Side-chain substitutions in a minibinder against a lactose phosphotransferase IIA component

The binder covered a largely helical face of the lactose-specific phosphotransferase enzyme IIA component from Bacillales, where exposed nonpolar side chains lay among polar and charged ones. The binder had 65 residues in three helices. All structures and outcomes here were computed, and experiments might show different effects on binding.

Target sequence: MDGIELASFEIISSVGAARSSIMEAMQFARQGQFKRAYEKIDEANAYLSDGHKKHVELIQKESSGDQITVTILFMHAEDQFMTTYSLRDVTYEMIAIWEELKSEERPRVK

Starting binder sequence: SEEEEYAKLTPAEKAAFDSMVEADKAIREFIRKALEEGGFTDEDYEKLMKPQKKFLKDLLKVLAQ

The predicted pose of the binder on its target:
């Protein structure tokens, strides 16, 4: 496996890890554990940040003038990030809505 | 070409690529439905989760080689 192919799989691995953390956040939020849900979103952000940095470095390396074999996984990396960012953003908003609704259910003291 | 690049993949790499495409489709469908209906059911979550688990499994096989 050459360097570009390995880097492409590592970038996609970061996307997969981020998706796993986002799905864990969903489950924590459904259980009412909102602090832990947000912590899982932070974990996903870290995975996405690391993957994005590797992706940018690979693009910059390609622009160096060397002929680098572009893998099919590298061609689709941006789509994977965009879909995962969308899932994160939707999930974050759903968690925030659930947290707000849960707080409104608390008994009021007169 | 994309066809030429796909043909160069090992069987394990092809499986990971194919499951990556399916995992992506599942996310797009989950988001579309969740936004349309203002939430998601347990069934929706399972439809999202299964392709993601399959993709991660397929990917780990490639990286273990």
């Amino acid at each position: 496996m050459d360097g570009i192919e390995l880097a492409s799989f590592e970038i996609i691995s970061s996307v997969g890890a981020a998706r796993s953390s986002i799905m864990e956040a969903m489950q924590f939020a459904r259980q009412g554990q909102f602090k832990r849900a947000y912590e899982k979103i932070d974990e996903a952000n870290a995975y996405l940040s690391d993957g994005h940095k590797k992706h940018v470095e690979l693009i910059q390396k390609e622009s160096s003038g060397d002929q680098i074999t572009v893998t099919i996984l590298f061609m689709h990396a941006e789509d994977q990030f965009m879909t995962t960012y969308s899932l994160r953003d939707v999930t974050y908003e759903m968690i925030a809505i659930w947290e707000e609704l849960k707080s409104e259910e608390r008994p009021r003291v007169k | 070409s994309e066809e030429e690049e796909y043909a160069k993949l090992t069987p394990a790499e092809k499986a990971a690529f194919d499951s990556m495409v399916e995992a992506d489709k599942a996310i797009r469908e989950f988001i579309r439905k969740a936004l349309e209906e203002g939430g998601f059911t347990d069934e929706d979550y399972e439809k999202l989760m299964k392709p993601q688990k399959k993709f991660l499994k397929d990917l780990l096989k490639v990286l273990a080689q």

Each candidate carried one or more binder substitutions and was compared with the parent sequence, the best design up to that point.

1. M20F, in helix 2, was disfavored by the calculation. Phenylalanine touched target L73, H76 and Q80, just as methionine had. A rigid ring may have fitted less comfortably than a flexible chain, although the contacts did not explain the loss.

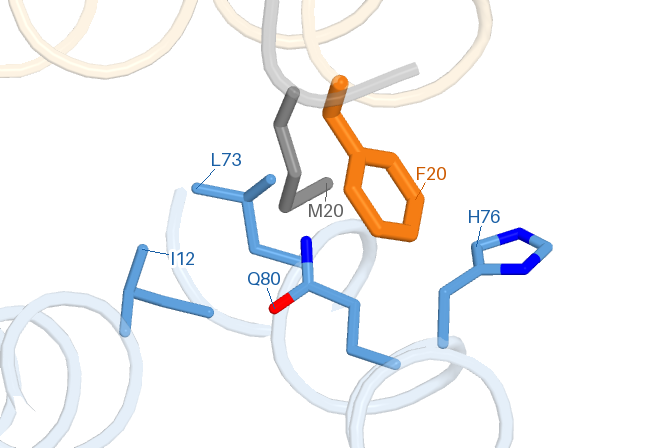
Binder M20F near target I12, L73, H76 and Q80, with the old side chain gray, the new one orange and target residues blue. In every panel, a dashed line is a polar contact in that particular model; a bond that most other predictions lack is treated as absent in the text.

2. With A23L in helix 2 and D42G and L48M in helix 3, predicted binding was much weaker. In the parent, binder A23 grazed target R19, D42 formed a salt bridge with target R30, and L48 lay against target M23 and M26. The candidate could not be placed reliably. Glycine removed the charge pair and tends to destabilize helices, but any of the changes could have contributed.

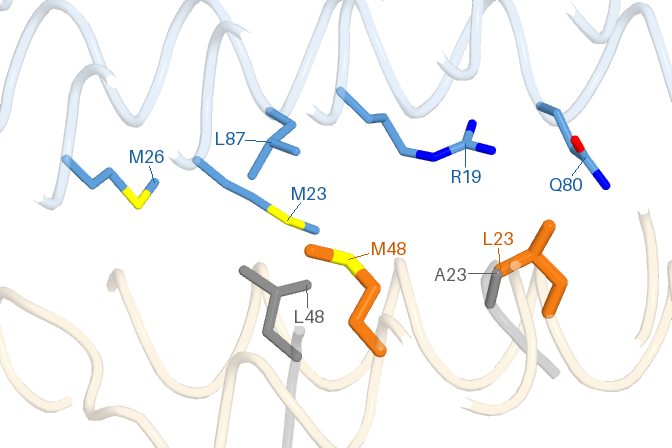
Binder L48M and A23L near target R19, M23, M26, Q80 and L87.

3. A16S, A23L and F30L, all in helix 2, were strongly disfavored by the calculation. Binder A16 had made no lasting contact, while F30 had covered target M26, L87 and M94. Again, no dependable complex emerged. The recurrence of A23L suggested limited room beside target R19, although losing the aromatic ring was another plausible cause.

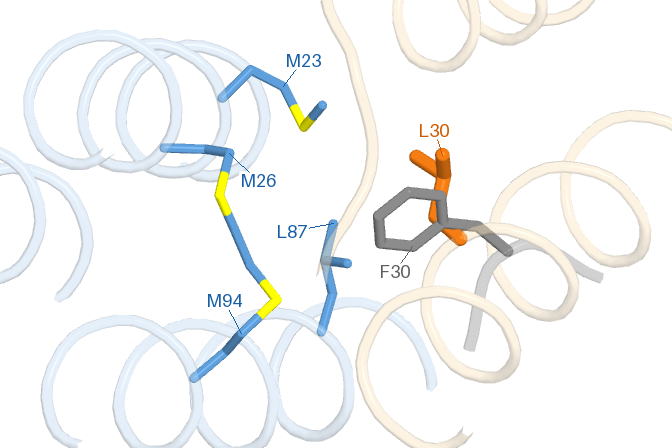
Binder F30L near target M23, M26, L87 and M94.

4. The candidate combining F17H and L35V in helix 2 with D42N in helix 3 was predicted to bind more weakly. Histidine kept contact with target I72 but lost H76, the shorter valine hardly reached target V90, and asparagine replaced the salt bridge to target R30 with a hydrogen bond. Each change thinned an interaction, so none could be singled out.

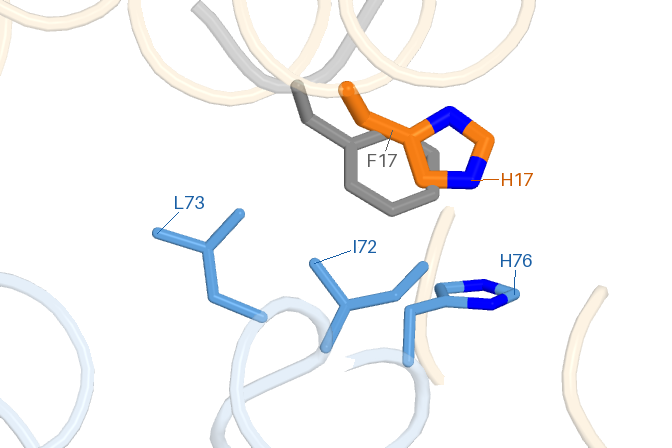
Binder F17H near target I72, L73 and H76.

5. L56M, in helix 3, was favored by the calculation and entered the parent sequence. Both residues rested against target G16, so no new partner accounted for the gain. Glycine leaves a shallow space on a helix surface, which unbranched methionine may have filled more easily.

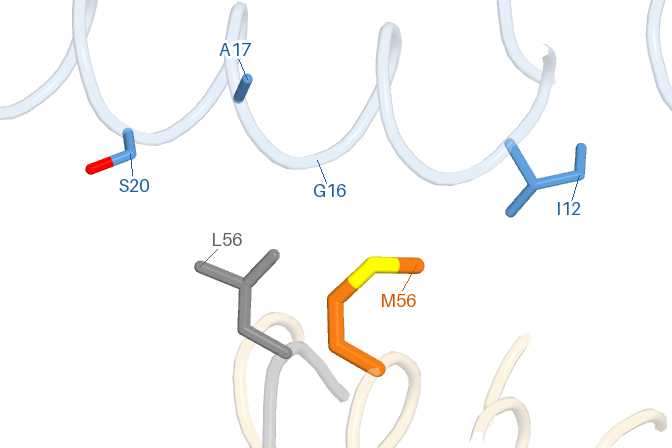
Binder L56M near target I12, G16, A17 and S20.

6. Predicted binding was far weaker with F17K in helix 2. Phenylalanine had lain against target I72 and H76, whereas the lysine variant had no convincing placement. This isolated change suggested that the patch needed a nonpolar face and tolerated charge poorly, consistent with the earlier histidine candidate.

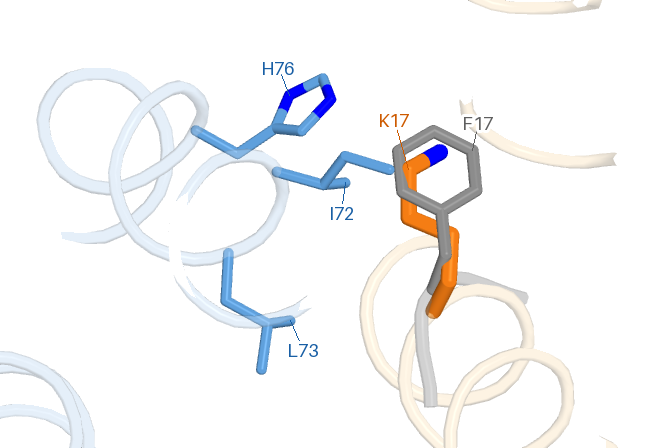
Binder F17K near target I72, L73 and H76.

7. D24L, in helix 2, left predicted binding about the same and was not kept. In this parent's model, aspartate touched target T83. Leucine also reached target D79 and Q80, and binder L63 picked up target M1. Covering polar groups with a side chain unable to hydrogen-bond may have offset the extra contact.

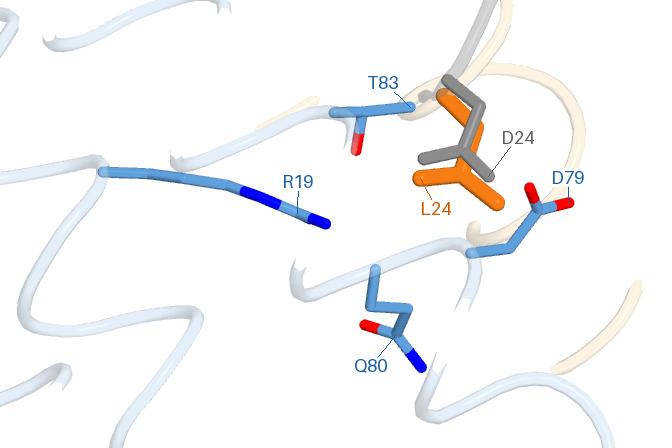
Binder D24L near target R19, D79, Q80 and T83.

8. The F30Y candidate, altered in helix 2, was predicted to bind more weakly. Tyrosine retained target M26, L87 and M94, added V90 and hydrogen-bonded to T91. Elsewhere, binder D24 lost target T83, binder Y45 lost target M26, and binder Q52 switched its hydrogen bonding from target R19 to G16 and S20. Accommodating the hydroxyl may have shifted the binder at a cost the new bonds did not repay.

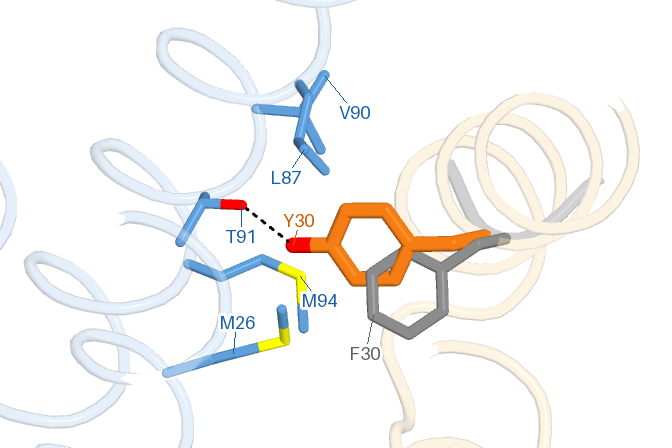
Binder F30Y near target M26, L87, V90, T91 and M94.

9. The calculation strongly disfavored G38N, in the loop between helices 2 and 3. Glycine had made no persistent target contact, yet the variant yielded no trustworthy complex. The cause may have lain within the binder, since glycine permits tight turns and this loop positioned binder F40 against the target.

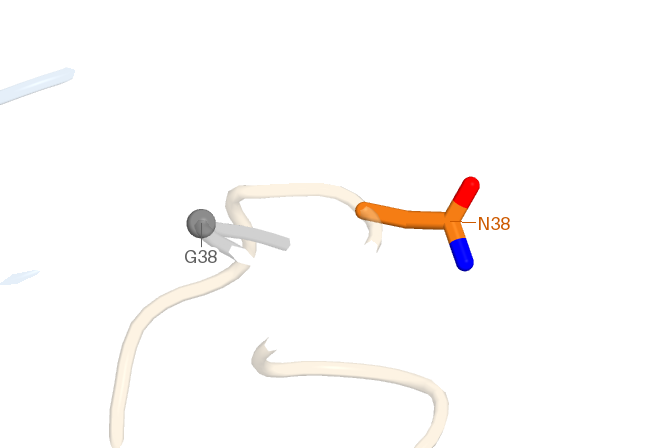
Binder G38N, with the variant laid onto the earlier design's pose and no target residue close enough to draw.

10. For F30M in helix 2 together with F40W in the following loop, predicted binding was weaker. Methionine kept target M26 but lost L87 and M94. Tryptophan kept target M26, M94 and W98, gave up R30 and reached V90 and T91. Binder D24 and I27 also lost target T83, so the larger ring seemingly did not compensate, though neither substitution was tested alone.

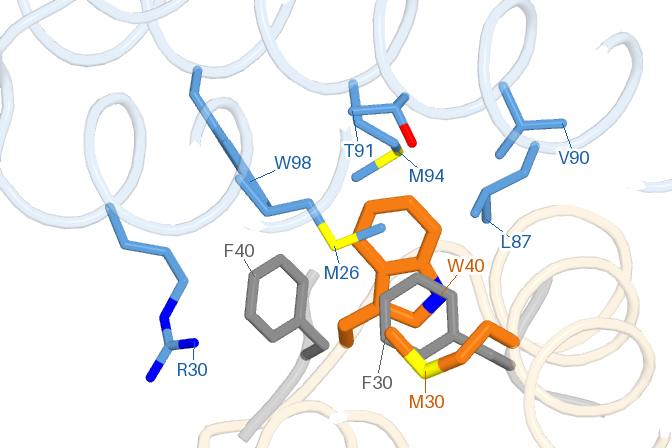
Binder F40W and F30M near target M26, R30, L87, V90, T91, M94 and W98.

11. Y6L, in helix 1, made little difference to predicted binding and was set aside. Tyrosine had only brushed target I72 in the parent, while leucine sat more closely against it. This contact was probably too peripheral to matter much.

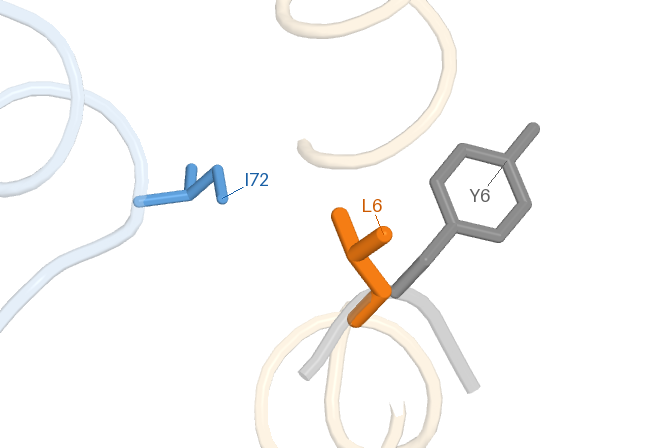
Binder Y6L near target I72.

12. With E13M and R28E, both in helix 2, the candidate was predicted to bind more tightly and became the parent sequence. Neither position made steady target contact before or after, leaving the gain unexplained by contacts. Binder E13 had been near target E5 in the starting model, so relief of charge repulsion was possible, but so was an effect of R28E.

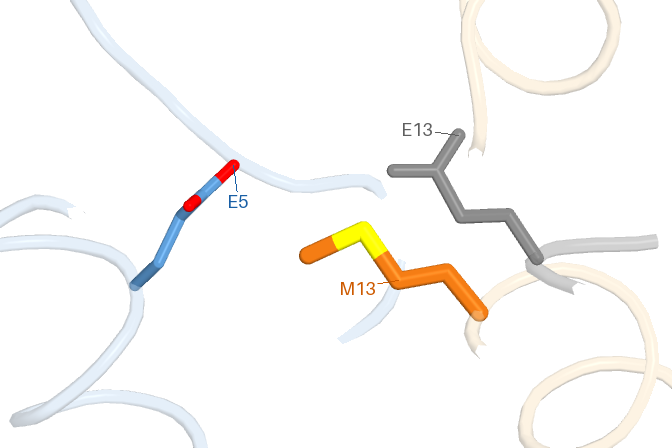
Binder E13M near target E5.

13. Predicted binding was stronger with D24N in helix 2 plus M49R and Q52H in helix 3, and all were carried forward. In this parent, aspartate had a salt bridge to target R19 and a hydrogen bond to Q80. Asparagine hydrogen-bonded to both and also to T83, as suits an amide that can donate and accept. Histidine lay against target G16, R19 and M23 and hydrogen-bonded to S20, whereas glutamine had bonded to R19 and touched M23. Arginine largely gave up methionine's contact with target M23, while binder M13 now reached target M1. The reorganized polar network was a plausible source of the gain, but the credit could not be divided.

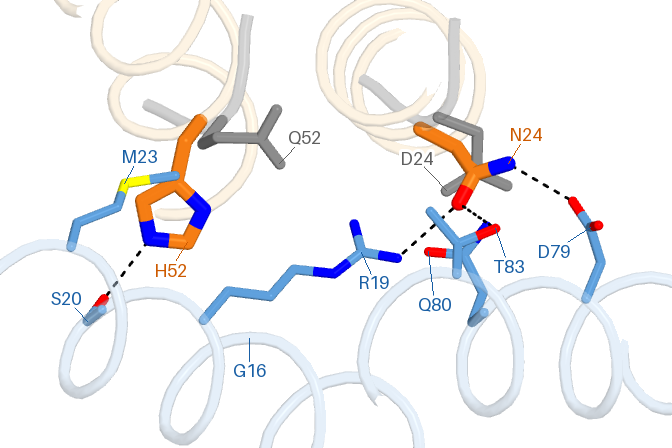
Binder D24N and Q52H near target G16, R19, S20, M23, D79, Q80 and T83.

14. The calculation was essentially indifferent to E2Y in helix 1, so the parent sequence stayed. Both glutamate and tyrosine touched target I72 and hydrogen-bonded to H76. The negative charge was apparently dispensable when another side chain supplied the same interactions.

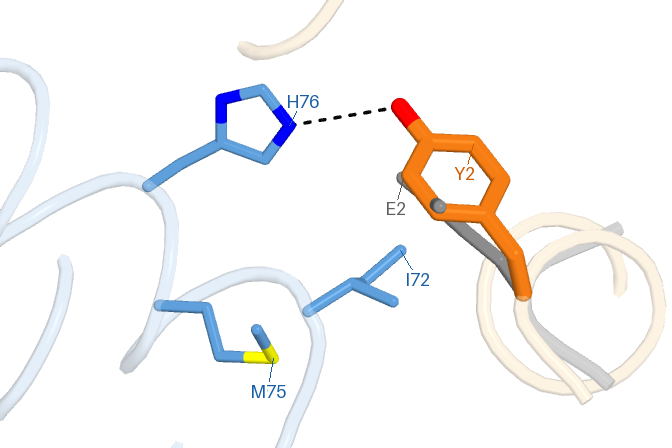
Binder E2Y near target I72, M75 and H76.

15. M13V in helix 2, F40E in the loop and D42Q in helix 3 together were predicted to bind far more weakly. In the parent, binder M13 met target M1, E5 and F9, binder F40 nestled among target M26, R30, M94 and W98, and binder D42 paired with target R30. The candidate's position on the target was uncertain. Putting a carboxylate into a mostly nonpolar pocket was a likely cost, alongside the lost salt bridge and valine's shorter reach.

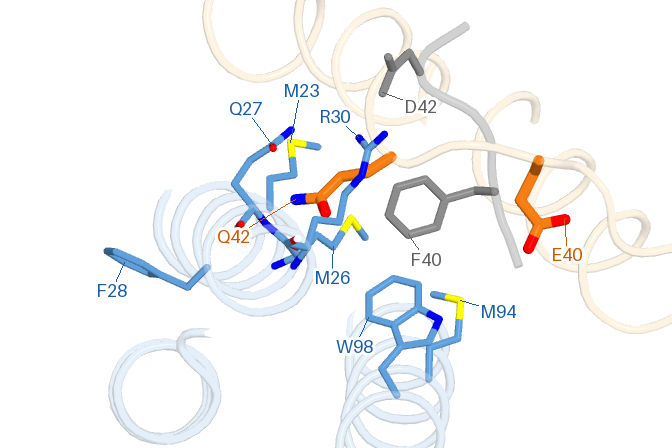
Binder F40E and D42Q, with the variant laid onto the earlier design's pose, near target M26, R30, M94 and W98.

16. A23W, I27W and I31K, all in helix 2, were heavily disfavored by the calculation. Binder W23 pressed against target G16 and R19, and W27 traded target T83 for M23 and M26. Lysine scarcely touched target S86 and lost L87, both partners of isoleucine. Hydrogen bonds from binder E2 to target H76 and binder N24 to target Q80 also disappeared. The bulky rings may have displaced the helix while lysine removed nonpolar packing.

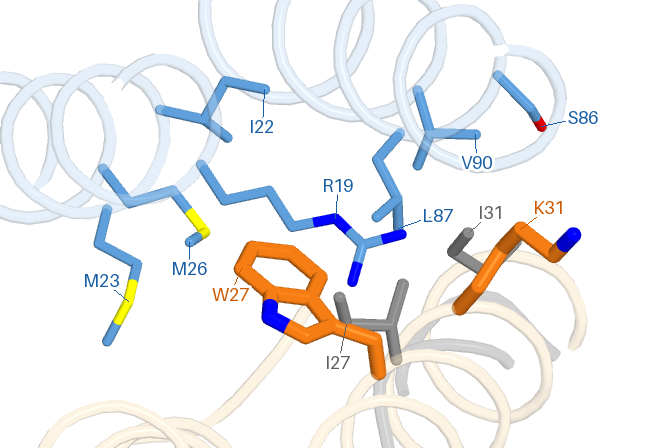
Binder I27W and I31K near target R19, M23, M26, S86, L87 and V90.

The best design was candidate 13, carrying E13M, D24N, R28E, M49R, Q52H and L56M. It was predicted to bind much more tightly than the starting design, with a confidently modelled interface.

Final binder sequence: SEEEEYAKLTPAMKAAFDSMVEANKAIEEFIRKALEEGGFTDEDYEKLRKPHKKFMKDLLKVLAQ

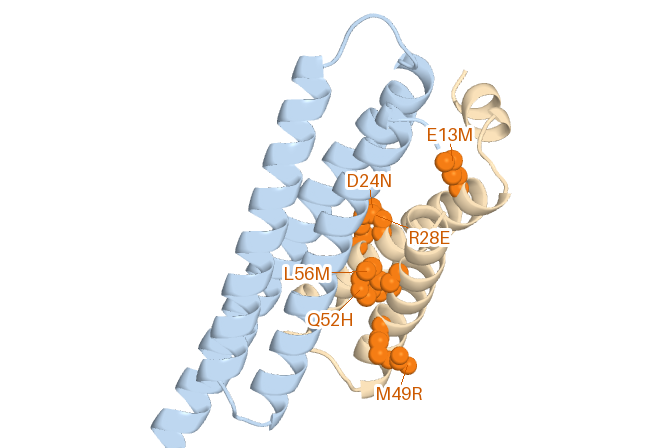
The final complex, with the target pale blue, the binder pale orange and side chains that differ from the start shown as orange spheres.

For this target, the predictions favored nonpolar coverage around a polar center. At one end, binder F30 and F40 covered the patch formed by target M26, L87, M94 and W98, supported by binder I27, I31, L35, Y45 and L48, with binder D42 pairing with target R30. At the other, binder F17 covered target I72 and H76 beside binder M20, while binder M13, F55, L59, V62 and L63 covered the region around target F9 and I12. Between them, the preferred design placed flexible binder M56 over target G16 and hydrogen-bonding binder N24 and H52 among target R19, S20, Q80 and T83.

The predictions argued against lysine at binder position 17, phenylalanine at 20, tyrosine at 30 and asparagine in place of loop residue G38. Less certainly, since these changes came in combinations, they discouraged bulk at binder positions 23 and 27, charge at 31 and 40, and loss of the acid at 42. The substitutions tried in helix 1 had little effect, and additional contacts alone did not ensure stronger predicted binding.